Target, an ACT domain-containing protein from Eubacteriales: MAKYKYILVNQELLPDVYARVIAAKSLLASGEAANASQAAKMAGISRSAYYKYKDGVFEYDPQNGGEVLTLSLRLMDTKGVLSAVTAELYRLGANVLSINQNVPKNGVADVLLAVYTAEMSVDVDSLIECLKDINGVRAVDMNR

Starting minibinder: MEVDINALSDDKEELQKALKEIEKEISNDGISYLKLNMAMSKDKKKKKRAFEILQKILENVGISGYLEIKFFFVFQ

Backbone model:
């Protein structure tokens, strides 16, 4: 991974030690463990393994609110509409993770967006209203 | 058409070459589908450059076909 510092990997493909490091972090954050040595013990890993990986392994949960938002949009099939949507997302600090546009039917394209919300300058409700105000955006729904 | 774009690259010729390839495909037969894999960064300058590249692509691809774009983040 010399080109990239971090990657996203399905947890099921990784050795258990990585999931246990995340569990130990959770125990510390919740206060169930008083310190890192106790958290590592409770999570079933050595203290040395915890310290080896704690600063390089992080939980990513697209279903746990706040961090990843899935939006369903209906856009007019006019040039510039999708680019206007991405411009507004950029302006508001929403980082686009994926865009899936289906072939337009009857002048309307269904678009599914996944965005990372942790760096946004506005809340989710404001983001949605901003997107609805874009010329050519027919609908915006928050969900899957 | 599937294209990998490293918007974080300092090699501007490589980026321009990739963009020209997309423009050529649009000009020849139009694109019925486009898949992009784009690298993103937390660095403000590189993030802006990646956004500008995305805007150029979206302005040229049109909206008559299937589009799939995936981003992956590089934390630096």
């Amino acid at each position: 991974m010399a080109k990239y510092k971090y990657i996203l990997v399905n947890q099921e493909l990784l050795p258990d030690v990585y999931a246990r490091v995340i569990a130990a972090k959770s125990l510390l954050a919740s206060g169930e463990a008083a310190n890192a040595s106790q958290a590592a013990k409770m999570a079933g890993i050595s203290r040395s393994a915890y310290y080896k990986y704690k600063d390089g392994v992080f939980e990513y949960d697209p279903q746990n609110g706040g961090e990843v938002l899935t939006l369903s949009l209906r856009l007019m099939d006019t040039k510039g509409v999708l680019s206007a949507v991405t411009a507004e997302l950029y302006r508001l600090g929403a980082n686009v993770l994926s865009i899936n546009q289906n072939v337009p039917k009857n002048g309307v394209a269904d678009v599914l967006l996944a965005v990372y919300t942790a760096e946004m300058s506005v809340d989710v409700d404001s983001l949605i209203e901003c997107l609805k105000d874009i010329n050519g955006v027919r609908a915006v729904d928050m969900n899957r | 058409m599937e294209v990998d774009i490293n918007a974080l690259s300092d090699d501007k010729e490589e980026l321009q070459k990739a963009l020209k390839e997309i423009e050529k495909e649009i000009s020849n037969d139009g694109i019925s589908y486009l898949k992009l894999n784009m690298a993103m960064s937390k660095d403000k300058k590189k993030k802006k450059r990646a956004f500008e590249i995305l805007q150029k692509i979206l302005e040229n691809v049109g909206i008559s076909g299937y589009l799939e774009i995936k981003f992956f983040f590089v934390f630096q």

The binder's third strand pairs with a target strand, with binder L67, I69 and F71 making backbone hydrogen bonds to target Q101, I99 and L97. Its second helix lays F51, L54, Q55 and L58 against the target helix running through L82 to Y90. All structures and outcomes here are computed predictions, untested by experiment.

Changes are always to the binder, and each trial is compared with the parent sequence, the best design up to that point.

## Trial 1

With K47->M, I69->V and F75->D, predicted binding strength seems level with the parent sequence, so none is kept. The pose shifts. Helix residue 47 gives up a salt bridge with target E119, and loop residue 75 leaves target Y6. The smaller V69 preserves both backbone pairing and packing with target I99.

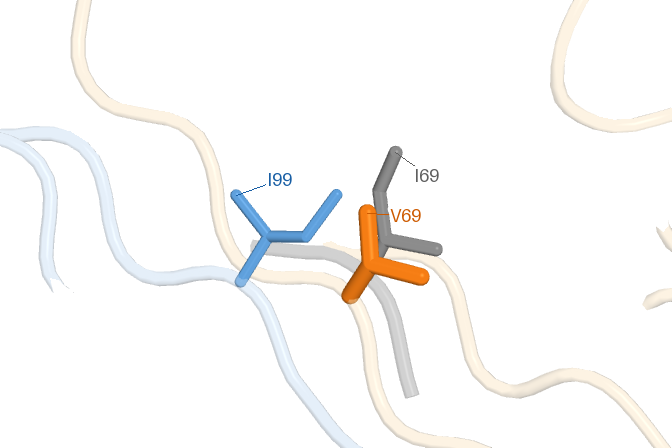
I69->V beside target I99, with the old side chain gray, the new one orange and target residues blue. Dashes in these pictures mark polar contacts in a single prediction; the description keeps to bonds found in a majority of the models.

## Trial 2

With F73->Y and F75->N in place, modelled binding is stronger, and both are carried forward. In the third strand, F73 rests only on target L97, whereas tyrosine also reaches target N95 and V96 and hydrogen-bonds to the V96 backbone. N75 loses the contact with target Y6, making the added hydroxyl the likelier source of the gain.

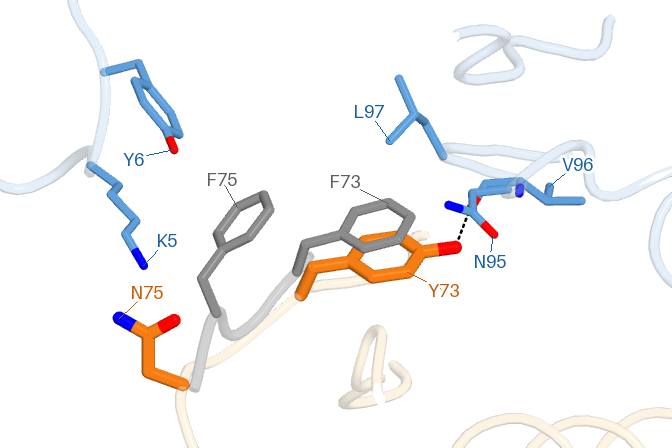
F73->Y and F75->N with target K5, Y6, N95, V96 and L97.

## Trial 3

After S64->I, I69->Y and N75->D, predicted binding deteriorates sharply, and all are dropped. No reliable pose emerges. Loop residue S64 had only grazed the target, and N75 had no stable contact. I69 lies within the strand pairing against target I99, where a bulky ring may not fit, though it is not tested alone.

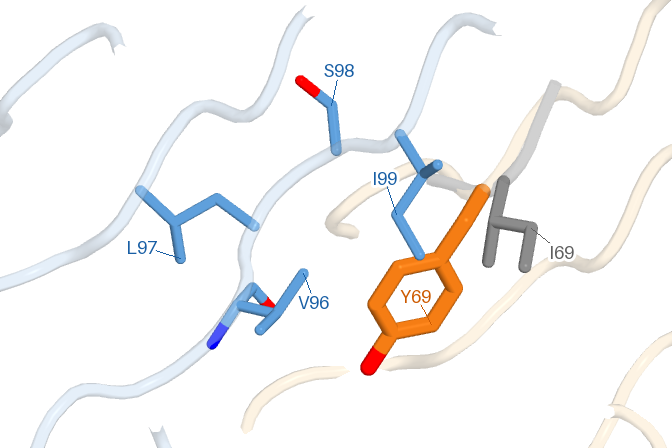
I69->Y with target V96, L97, S98 and I99.

## Trial 4

Binding-wise, the S64->V and E68->S variant is predicted to be unchanged, so the parent sequence stands. Like serine, V64 only brushes the target near P104. In the third strand, S68 turns a marginal contact with target N100 into a hydrogen bond, without net benefit.

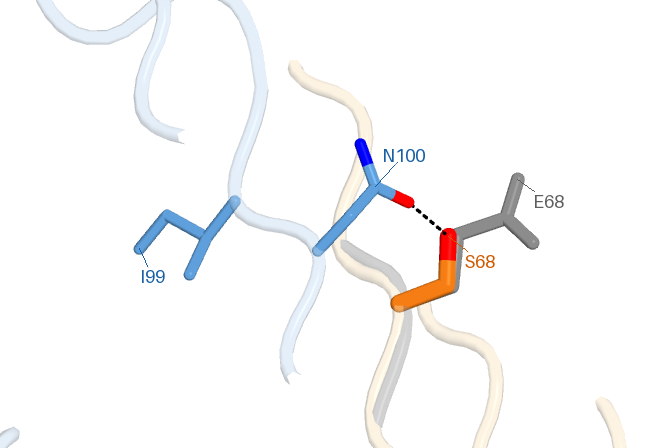
E68->S with target I99 and N100.

## Trial 5

I63->Y yields a tighter binder in the prediction and is kept. Both side chains pack on target D77 from the loop before the third strand, and binder Q55 now hydrogen-bonds to target S83 in place of packing on it. The broad ring with its polar tip may suit this polar target loop better, although the contacts differ little.

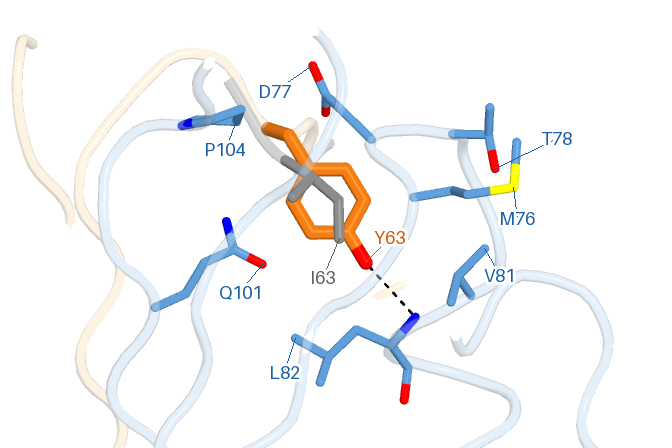
I63->Y near target D77, T78, Q101 and P104, with the old binder laid onto the new pose.

## Trial 6

Computed binding strength for the L58->R and Y66->H variant seems lower, and neither is kept. Helix residue L58 covers target L82, S83 and T86, but arginine retains only L82, and binder F51, L54 and Q55 also lose contacts. A long, charged side chain probably disturbs the fit between the helices, outweighing the new hydrogen bond from strand residue H66 to target N100.

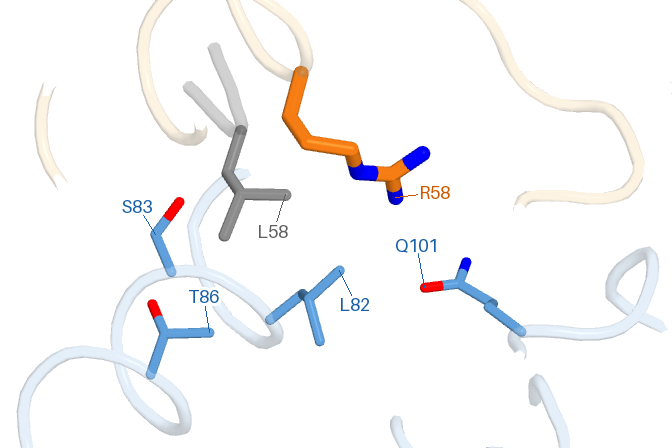
L58->R with target L82, S83, T86 and Q101.

## Trial 7

With N6->T, A39->I and Q76->D in place, binding is expected to be stronger, and all join the parent sequence. In the first strand, residue 6 trades a hydrogen bond to the backbone of target D55 for packing and hydrogen bonding with target Y6. In the second, I39 packs on that same tyrosine, which alanine hardly reached. The previously peripheral C-terminal residue, now D76, settles on target F58. Together they plausibly cover this aromatic patch better.

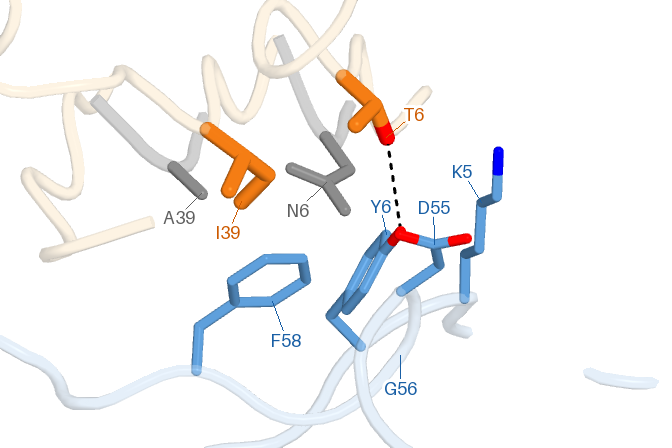
N6->T and A39->I with target K5, Y6, D55, G56 and F58.

## Trial 8

After D4->M, K42->R and E59->Q, modelled binding remains comparable, and none is adopted. First-strand M4 still packs on target K5 and Y6 but loses the hydrogen bonds to their backbone. Loop residue R42 preserves the salt bridge with target D61, and helix residue Q59 the hydrogen bond to target S83. These largely equivalent contacts fit the level result.

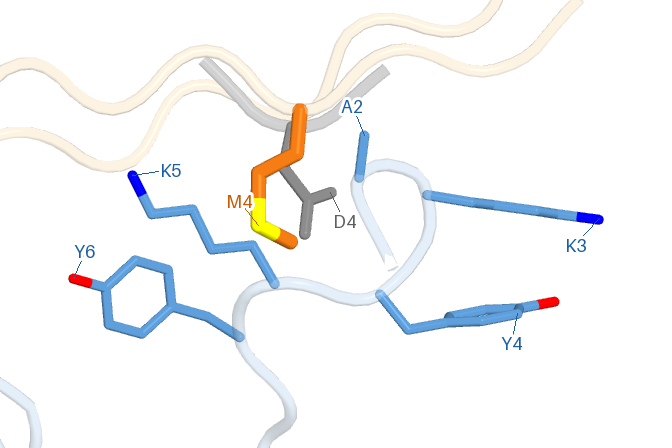
D4->M with target A2, K3, Y4, K5 and Y6.

## Trial 9

Binding-wise, the G65->I and F71->L variant is predicted to be improved, and both are retained. Loop residue 65 goes from skimming target Q101 to a backbone hydrogen bond with it, perhaps because isoleucine stiffens the loop. L71 lets go of target I99 but keeps its strand pairing and its packing on target V96 and L97. Binder F51 and L58 gain packing on target T86, so the smaller leucine may let the helix sit closer. Neither change is isolated.

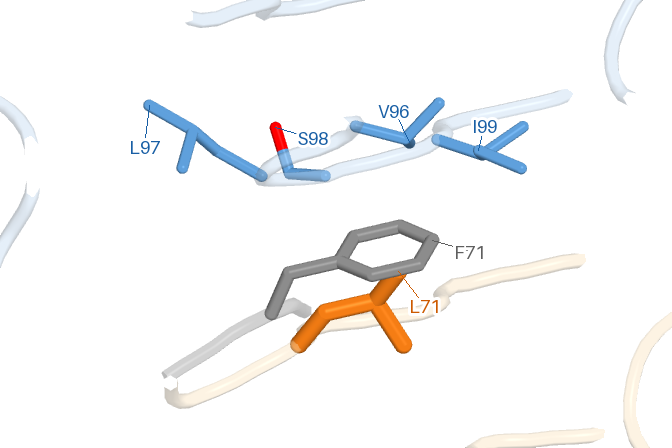
F71->L with target V96, L97, S98 and I99.

## Trial 10

L71->M yields a binder computed to be equivalent to the parent sequence, which keeps its leucine. Methionine makes the same contacts with target V96 and L97, suggesting that either medium-sized hydrophobic side chain fits this strand position.

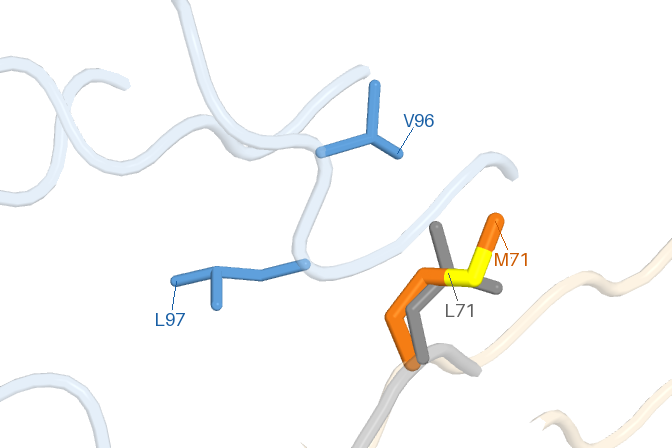
L71->M with target V96 and L97.

## Trial 11

For E2->K, M40->L and S64->G, predicted binding strength seems lower, and all are discarded. Near the N-terminus, residue 2 loses a faint contact with target Y4, while strand residue 40 has no lasting target contact either way. S64 by now hydrogen-bonds to target D77 through both backbone and side chain, and glycine keeps only the backbone bond. Binder Y73 and N75 also lose backbone pairing with target D61 and E59.

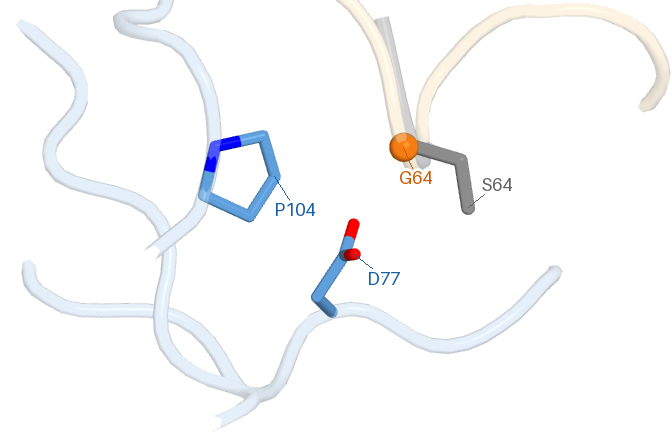
S64->G with target D77 and P104.

## Trial 12

With D4->T and K35->I in place, modelled binding is much weaker, and neither is kept. The complex cannot be placed with confidence. D4 had packed on target Y4, while second-strand K35 had no regular target contact. Since methionine was tolerated at position 4 earlier, the lost contacts do not readily explain so large a drop.

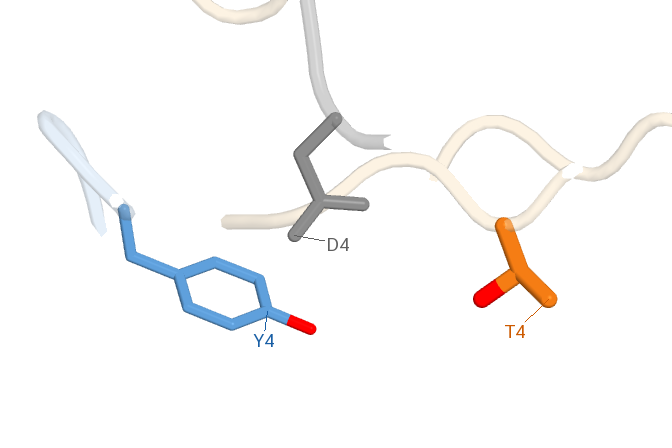
D4->T near target Y4, with the variant laid onto the earlier design's pose.

## Trial 13

After E59->Y, predicted binding deteriorates, so glutamate stays. This helix residue lies loosely beside target K79 and S83. Tyrosine packs on target K79 and G80, but binder K48 comes away from target Y90. Removing a negative charge near a lysine may cost something, though glutamine was tolerated in an earlier parent sequence.

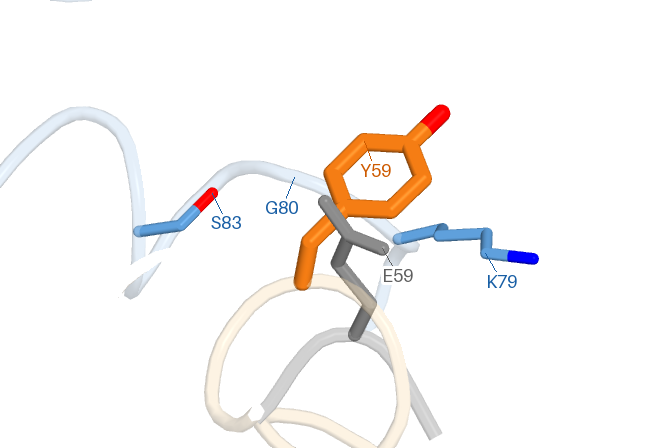
E59->Y with target K79, G80 and S83.

## Trial 14

Binding-wise, the E59->K and Y63->F variant is predicted to be impaired and is set aside. K59 remains loosely placed, now bringing a like charge near target K79. Without its hydroxyl, ring 63 keeps target D77 and T78 but exchanges K79 for P104, and binder S64 loses its hydrogen bonds to D77. Either change could be responsible.

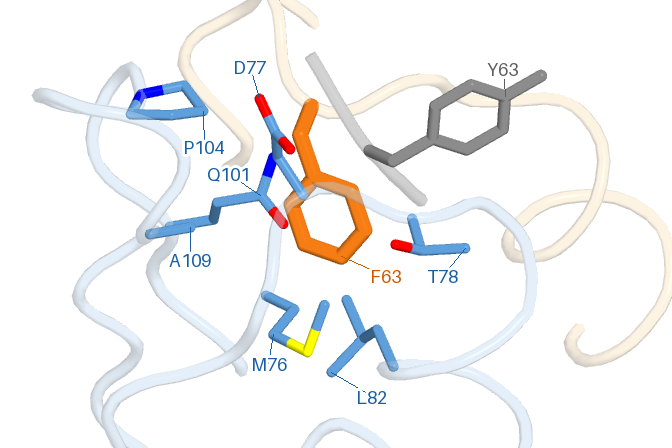
Y63->F near target D77, T78, Q101 and P104.

## Trial 15

L8->Y with S64->G yields a looser binder in the model, so neither is carried forward. Loop residue 8 packs on target Y6 and F58 in both forms, but with tyrosine there, binder T6 loses its packing on Y6. G64 again forfeits the side-chain hydrogen bond to target D77. A second decline involving this glycine suggests that the serine hydroxyl helps.

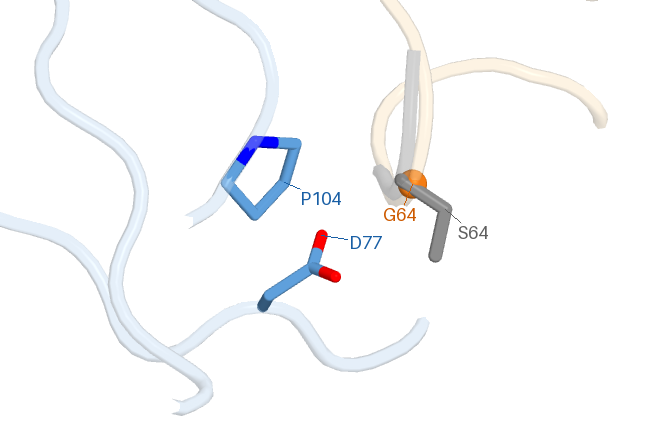
S64->G with target D77 and P104.

## Trial 16

Predicted binding strength for the L8->Y and N60->R variant seems lower, and the parent sequence is retained. Helix residue 60 has no persistent target contact before or after. Y8 only grazes target Y6 and F58, where leucine packs against both. As both variants carrying Y8 decline, the larger ring probably fits this patch less well.

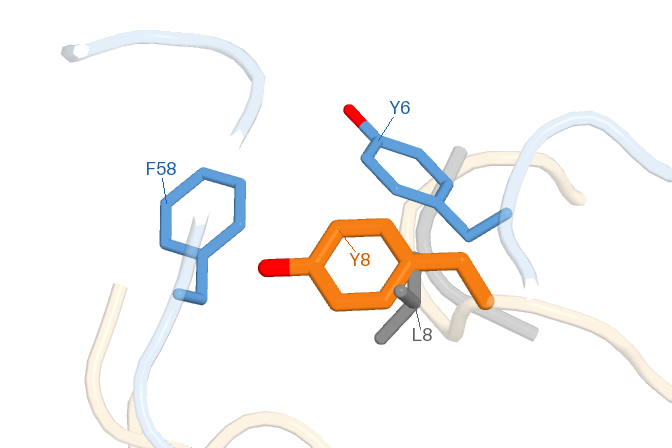
L8->Y with target Y6 and F58, with the old binder laid onto the new pose.

## The final design and what the target favors

The best design comes from trial 9 and carries N6->T, A39->I, I63->Y, G65->I, F71->L, F73->Y, F75->N and Q76->D. It is predicted to bind far better than the starting minibinder, with a confidently modelled interface.

Final sequence: MEVDITALSDDKEELQKALKEIEKEISNDGISYLKLNMIMSKDKKKKKRAFEILQKILENVGYSIYLEIKLFYVND

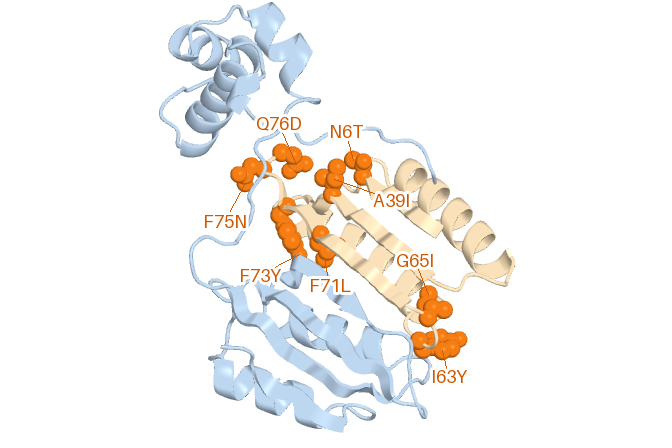
The final complex, with the target pale blue, the binder pale orange and side chains that differ from the start as orange spheres.

The predictions favor a binder strand paired with target L97 to Q101, bearing moderate hydrophobic side chains at binder positions 67, 69 and 71, then a tyrosine at 73 to hydrogen-bond with the backbone of target V96. Against the target helix, they favor hydrophobic F51 and L58 around a hydrogen-bonding Q55. The target loop at D77 to K79 suits binder Y63 and S64, with I65 bonding through its backbone to target Q101. The aromatic patch at target Y6 and F58 suits compact binder T6, L8 and I39, with D76 alongside, while binder K42 pairs with target D61.

On the binder, the predictions argue against tyrosine at 59. Less certainly, since these changes came in combination, they disfavor tyrosine at 8 or 69, arginine at 58, lysine at 59, phenylalanine at 63, glycine at 64 and the pairing of T4 with I35.